A phenylalanine on a helix of the target, a DUF192 domain-containing protein, is the hub of this site: both helices of the 71-residue starting minibinder touch it.

Target sequence: MAKYVEILNGNIILASKAKYLEHFLPKLKGLMFTLPLRKGKGIVLVAPGEGILETMIHMLFVFYPLDIVWLNSNYEVVDFRKMIMPFTPFVSPNKPAKYVLELAHGSIKHIKIGDKLMFKDLEEPKSKHI

Starting binder: MSVEEVKRKMREAEAEYVSDSAFIIGIVIASGGNPLVALVAAFFLGLAYMYYRATMRHLEEELEREREREQ

Predicted starting complex, target first:
Amino acid sequence: MAKYVEILNGNIILASKAKYLEHFLPKLKGLMFTLPLRKGKGIVLVAPGEGILETMIHMLFVFYPLDIVWLNSNYEVVDFRKMIMPFTPFVSPNKPAKYVLELAHGSIKHIKIGDKLMFKDLEEPKSKHI
Amino acid sequence: MSVEEVKRKMREAEAEYVSDSAFIIGIVIASGGNPLVALVAAFFLGLAYMYYRATMRHLEEELEREREREQ
């Protein structure tokens, strides 16, 4: 069953709908063999624990560039990369992380190290009273 | 988290690794042993192993912490 989240930096929406991936095979698949992400779409890769190697990613069979953001266990930005090119075999953060955001190219505009992001669950249709 | 719950998660991580590896190997078999598919599969099997080892390392650390609390 797929889980989706909205990702915000203060009042700025970084992703309106990102797929939340915890298990190995979905994370390995990631965005392989997909059409380019629409703005506001992406995925979140959840590591088994905080670490550098635990949050290393690959771009094999991803046919378009991505913006990448790494967050620690407190949802604080520890690293980011703009425009990682297709077929890059390995990309890792400079500091330990727990979450990796893979977002459409151009999604990272006003992110800096130390920003604290918010994940909001999108499991059900929105209610006007929420 | 109890010692028993940590041990359960460790068994689940091992089962996931075995299942994931079998799936990747199955793709190679379905391709008729295609050399390019096998090469890519070898790379992904390496990643599966690294993921398994990382998961187990974090769980082993948690297990040690929980055992210390029981003393």

That phenylalanine is target F24. The binder's first helix meets it and its neighbour L25. The second helix runs across a wider stretch of the target, from F61, L60 and F90, past F24, to P48 and E54. All structures and binding changes described here are computational predictions, and none has been confirmed by measurement.

## Trial 1: F44A

Q: How does the F44A variant fare against the target, compared with the starting design?

A: It is predicted to fare about equally. Binder F44, on the second helix, rests against target L28, M32 and H58. Alanine gives these up and only grazes target F24, while binder F43 loses target L60. The contacts do not explain why this costs so little. F44 stays.

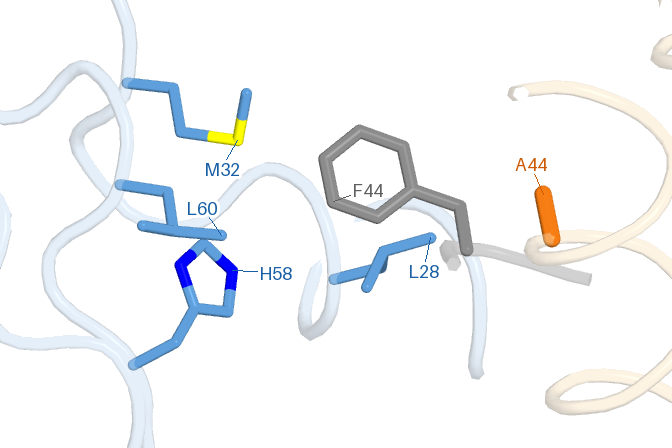
F44A is shown with the old side chain in gray, the new one in orange, and target L28, M32, H58 and L60 in blue. Dashes in these pictures mark polar contacts in a single prediction; the description keeps to bonds found in a majority of the models.

## Trial 2: H58T

Q: Is H58T in the binder an upgrade?

A: No, a predicted downgrade. Binder H58, at one end of the second helix's contact surface, lies against target G49 and E54 and hydrogen-bonds to E54. The threonine variant cannot be placed reliably on the target. Its shorter side chain probably fails to reach these partners.

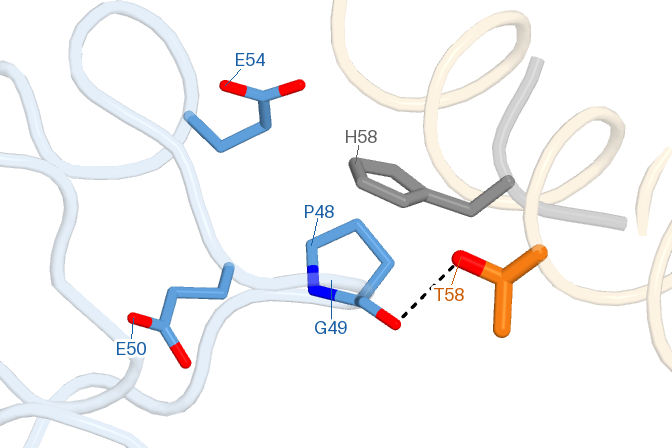
Binder H58T is shown with target P48, G49, E50 and E54.

## Trial 3: E16T

Q: True or false: E16T would cost the binder some of its binding.

A: True, and the predicted loss is large. Binder E16, on the first helix, hydrogen-bonds to the backbone of target F24. With threonine, no dependable arrangement of the complex emerges. A backbone partner has little freedom to move, so the bond likely depends on glutamate's reach.

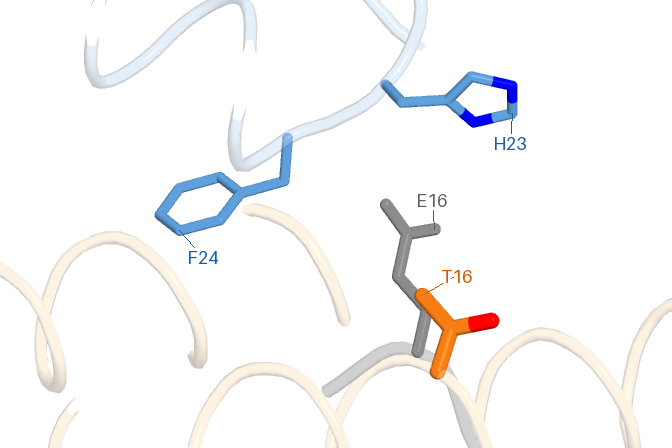
E16T is shown beside target H23 and F24.

## Trial 4: L47K

Q: How does L47K compare with the best design so far?

A: It is predicted to fare worse. Binder L47 sits on the second helix against target F24, and the lysine variant's position on the target is uncertain. A plausible reason is the cost of taking a charged group away from water in a nonpolar part of the interface.

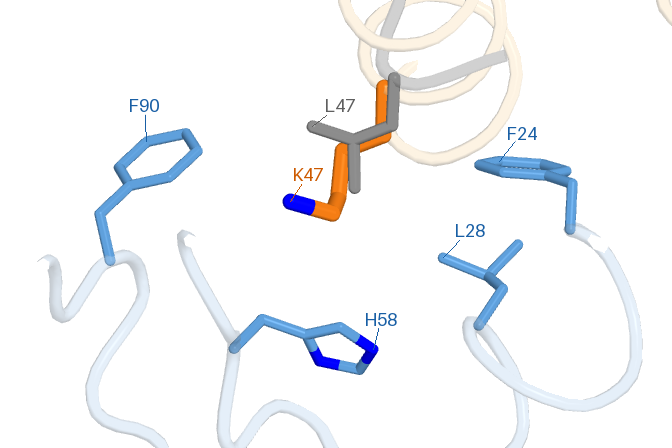
L47K is shown among target F24, L28, H58 and F90.

## Trial 5: L47F

Q: Is L47F an upgrade?

A: Yes, a predicted upgrade. Where leucine meets only target F24, phenylalanine also reaches target L28, M56, H58 and F90, and binder M50 gains contact with target M56. The larger ring appears to fill a mostly nonpolar hollow that leucine leaves partly empty. L47F is carried forward.

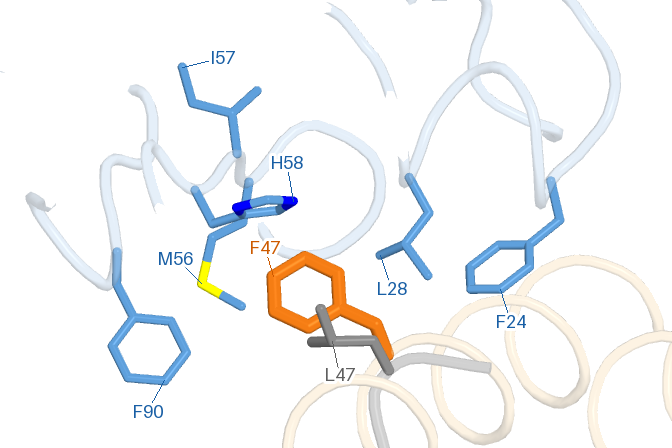
L47F is shown with target F24, L28, M56, I57, H58 and F90.

## Trial 6: T55Y

Q: True or false: T55Y would weaken binding.

A: True; binding is predicted to drop. Both residues, on the binder's second helix, lean on target P48. Elsewhere, binder F47 picks up target I57, but binder Y51 loses its hydrogen bond to the backbone of target E22. The bulky ring finds no new partner and may nudge the helix out of position.

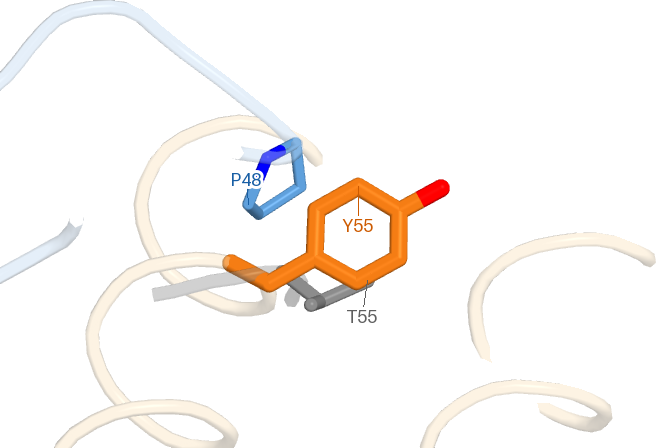
T55Y is shown next to target P48.

## Trial 7: Y51V

Q: How does Y51V fare against the best design so far?

A: Far worse, by prediction. Binder Y51, on the second helix, contacts target F24, K27 and P48 and hydrogen-bonds to the backbone of target E22. The valine variant yields no trustworthy model of the complex. Short and nonpolar, valine presumably can neither span this gap nor replace the polar contact.

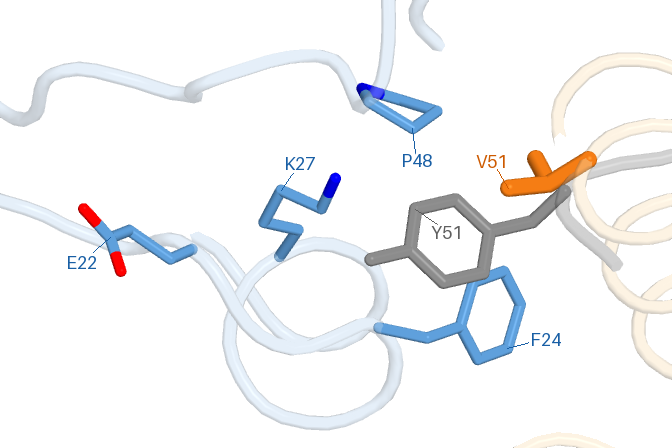
Y51V is shown with target E22, F24, K27 and P48.

## Trial 8: D20F

Q: Is D20F an upgrade?

A: No, a large predicted downgrade. Binder D20, on the first helix, touches target F24 and L25. Phenylalanine keeps both and adds target L28, but binder F47 loses target F24 while gaining I57, and binder Y51 loses its bond to target E22. The new ring seems to displace contacts worth more than its own.

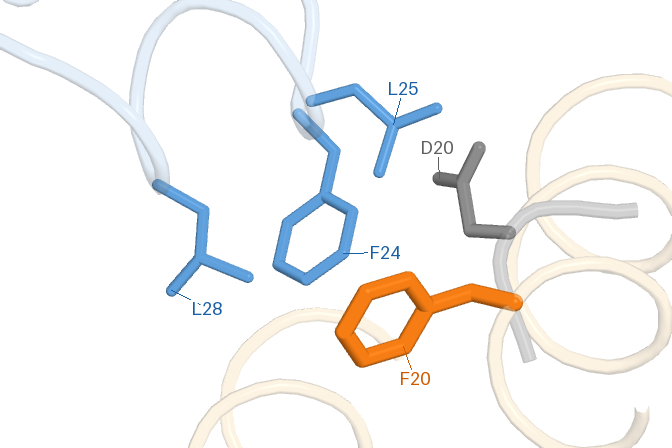
D20F is shown against target F24, L25 and L28.

## Trial 9: T55E

Q: True or false: T55E would cost some binding.

A: False; predicted binding is about the same. Glutamate rests on target P48 just as threonine does. Together with T55Y, this suggests that the position accepts a flexible polar side chain more readily than a large ring. T55 stays.

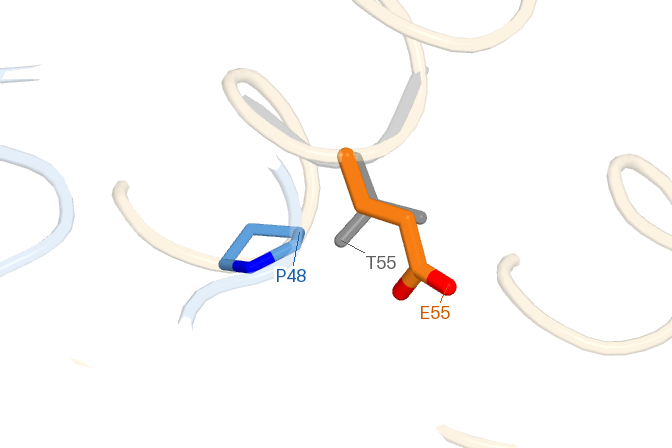
T55E is shown beside target P48.

## Trial 10: A54L

Q: How does A54L fare compared with the best design so far?

A: It is predicted to fare better. Binder A54, on the second helix, touches only target E54, whereas leucine extends to target L53 as well. The gain probably comes from this added hydrophobic contact, made by a residue that sits comfortably in a helix. A54L is carried forward alongside L47F.

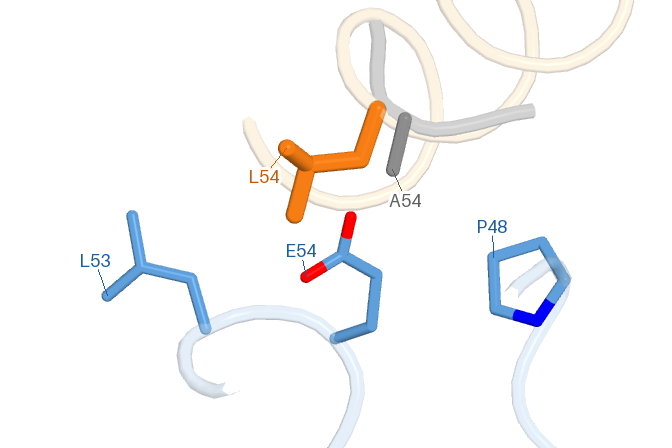
Binder A54L is shown with target P48, L53 and E54.

## Trial 11: M50R

Q: Is M50R an upgrade?

A: No, it is computed to be a downgrade. Binder M50, on the second helix, lies against target M56, and so does arginine, so the contacts alone do not explain the loss. A charged group may be poorly suited to that nonpolar neighbour.

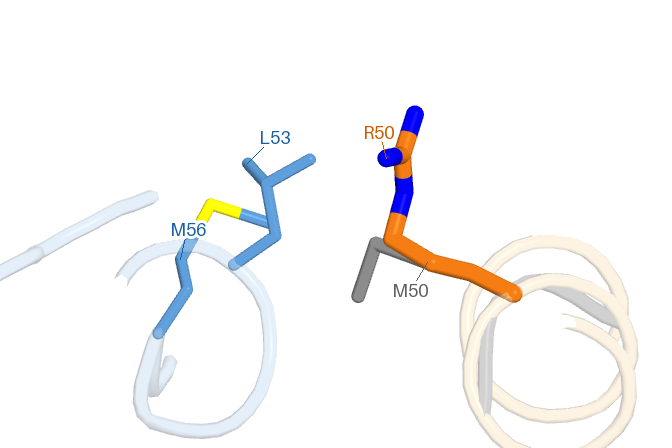
M50R is shown near target L53 and M56.

## Trial 12: Y51E

Q: True or false: Y51E would loosen the binder's hold on the target.

A: False; it is predicted to gain binding. In the best design so far, binder Y51 hydrogen-bonds to target K27 as well as to the E22 backbone. Glutamate gives up the E22 bond, keeps contact with target F24 and P48, and forms a salt bridge with K27. Pairing opposite charges apparently more than repays the loss of the ring, an option valine lacks. Y51E is carried forward with L47F and A54L.

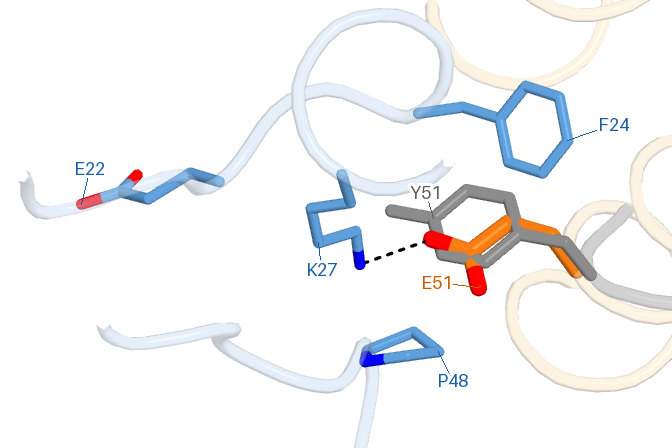
Y51E is shown among target E22, F24, K27 and P48.

## Trial 13: L54P

Q: How does L54P compare with the best design so far?

A: It is predicted to fare far worse. Proline keeps leucine's contact with target E54 but loses L53. Binder E16 also loses its bond to the target F24 backbone, binder M50 leaves target M56, and binder H58 no longer nestles against target E54. Proline cannot donate a backbone hydrogen bond and likely distorts the second helix, which would account for such widespread changes.

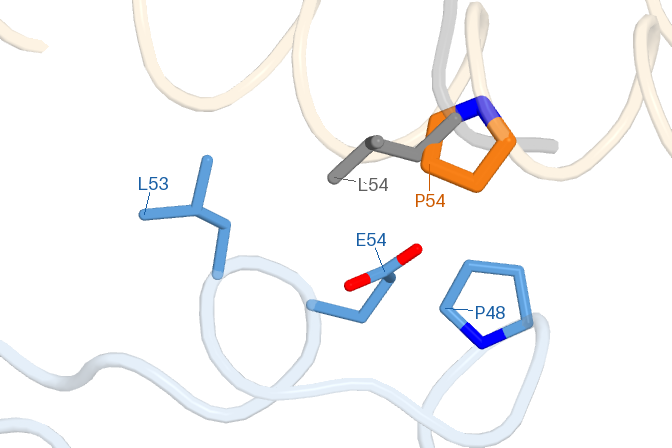
L54P is shown with target P48, L53 and E54.

## Trial 14: F47V

Q: Is F47V an upgrade?

A: No, a steep predicted downgrade. Valine keeps target F24 but loses target L28, M56, H58 and F90. Binder F43 also parts from target H58, and binder M50 shifts from target M56 to L53. As with leucine, a smaller side chain seems to leave the hollow underfilled.

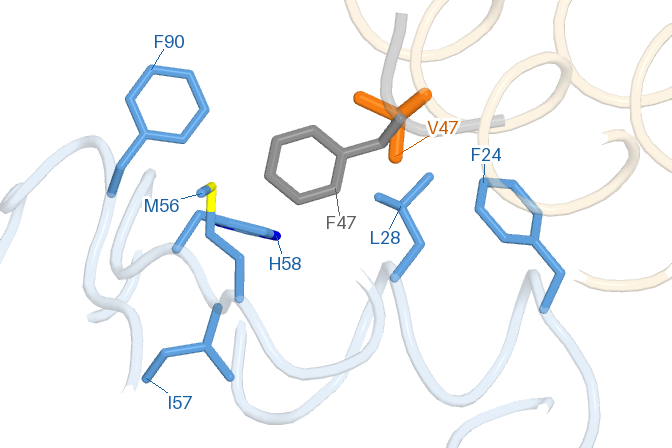
F47V is shown among target F24, L28, M56, I57, H58 and F90.

## Trial 15: A48I

Q: True or false: A48I would cost the binder some of its binding.

A: True; much of the predicted binding is lost. Binder A48, on the second helix, sits against target F24. Isoleucine adds target L28, but on the first helix, binder D20 loses target F24 and binder I24 loses target L25. The branched side chain probably acts as a wedge where alanine allows a close approach.

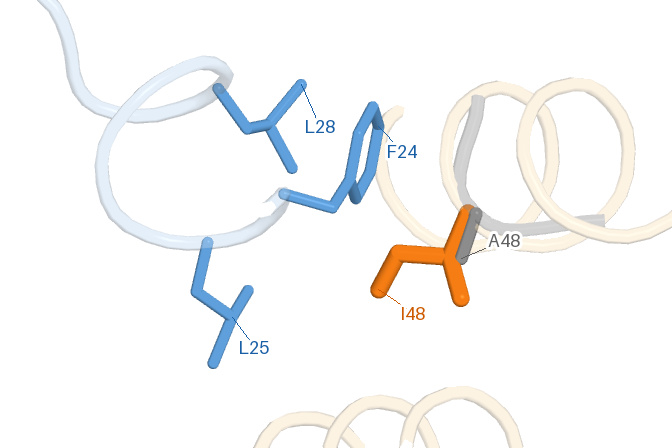
A48I is shown with target F24, L25 and L28.

## Trial 16: M50L

Q: How does M50L fare against the best design so far?

A: About equally, by prediction. Methionine lies against target M56, while leucine only brushes target L53 and M56, and binder F43 gains target P89. Given the result with arginine, nonpolar character may matter more here than exact shape. M50 stays.

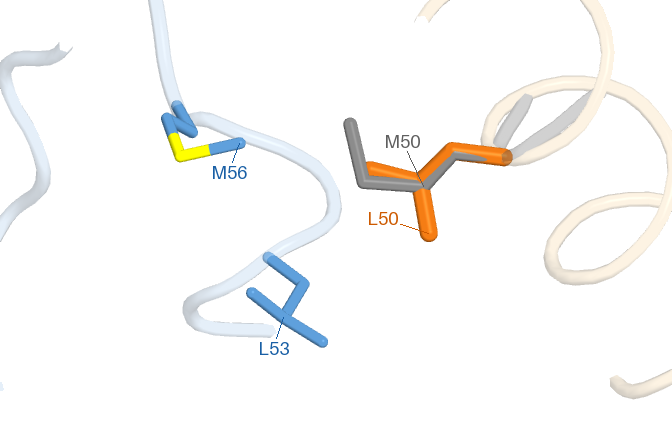
M50L is shown beside target L53 and M56.

## What this target wants

The best design overall is L47F+Y51E+A54L. It is predicted to bind far better than the starting design, and its interface is modelled with confidence.

Final binder: MSVEEVKRKMREAEAEYVSDSAFIIGIVIASGGNPLVALVAAFFLGFAYMEYRLTMRHLEEELEREREREQ

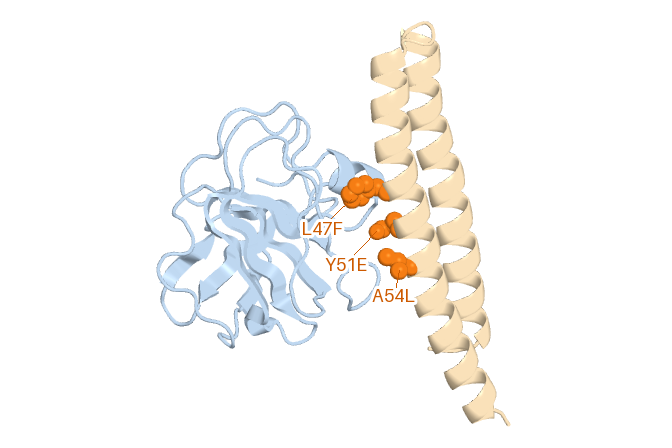
The whole final complex is shown with the target in pale blue, the binder in pale orange, and the side chains of L47F+Y51E+A54L as orange spheres.

The predictions favor a large aromatic side chain at binder position 47, where phenylalanine bridges target F24, L28, M56, H58 and F90. Nearby, they favor leucine at binder position 54, reaching target L53, and a nonpolar residue at position 50, facing target M56.

Around this core, they favor polar side chains long enough to meet their partners: binder E16 for the target F24 backbone and, in the final design, target H23; binder E51 for target K27; and binder H58 for target E54. There is some latitude at binder position 44, which accepts alanine, and at 55, which accepts glutamate.

The predictions argue against positive charge at binder positions 47 and 50, short branched side chains at 16, 47, 51 and 58, and proline at 54. They also disfavor large hydrophobic or aromatic replacements at 20, 48 and 55, each of which comes with lost contacts elsewhere. Extra bulk seems to pay only where the target has room for it.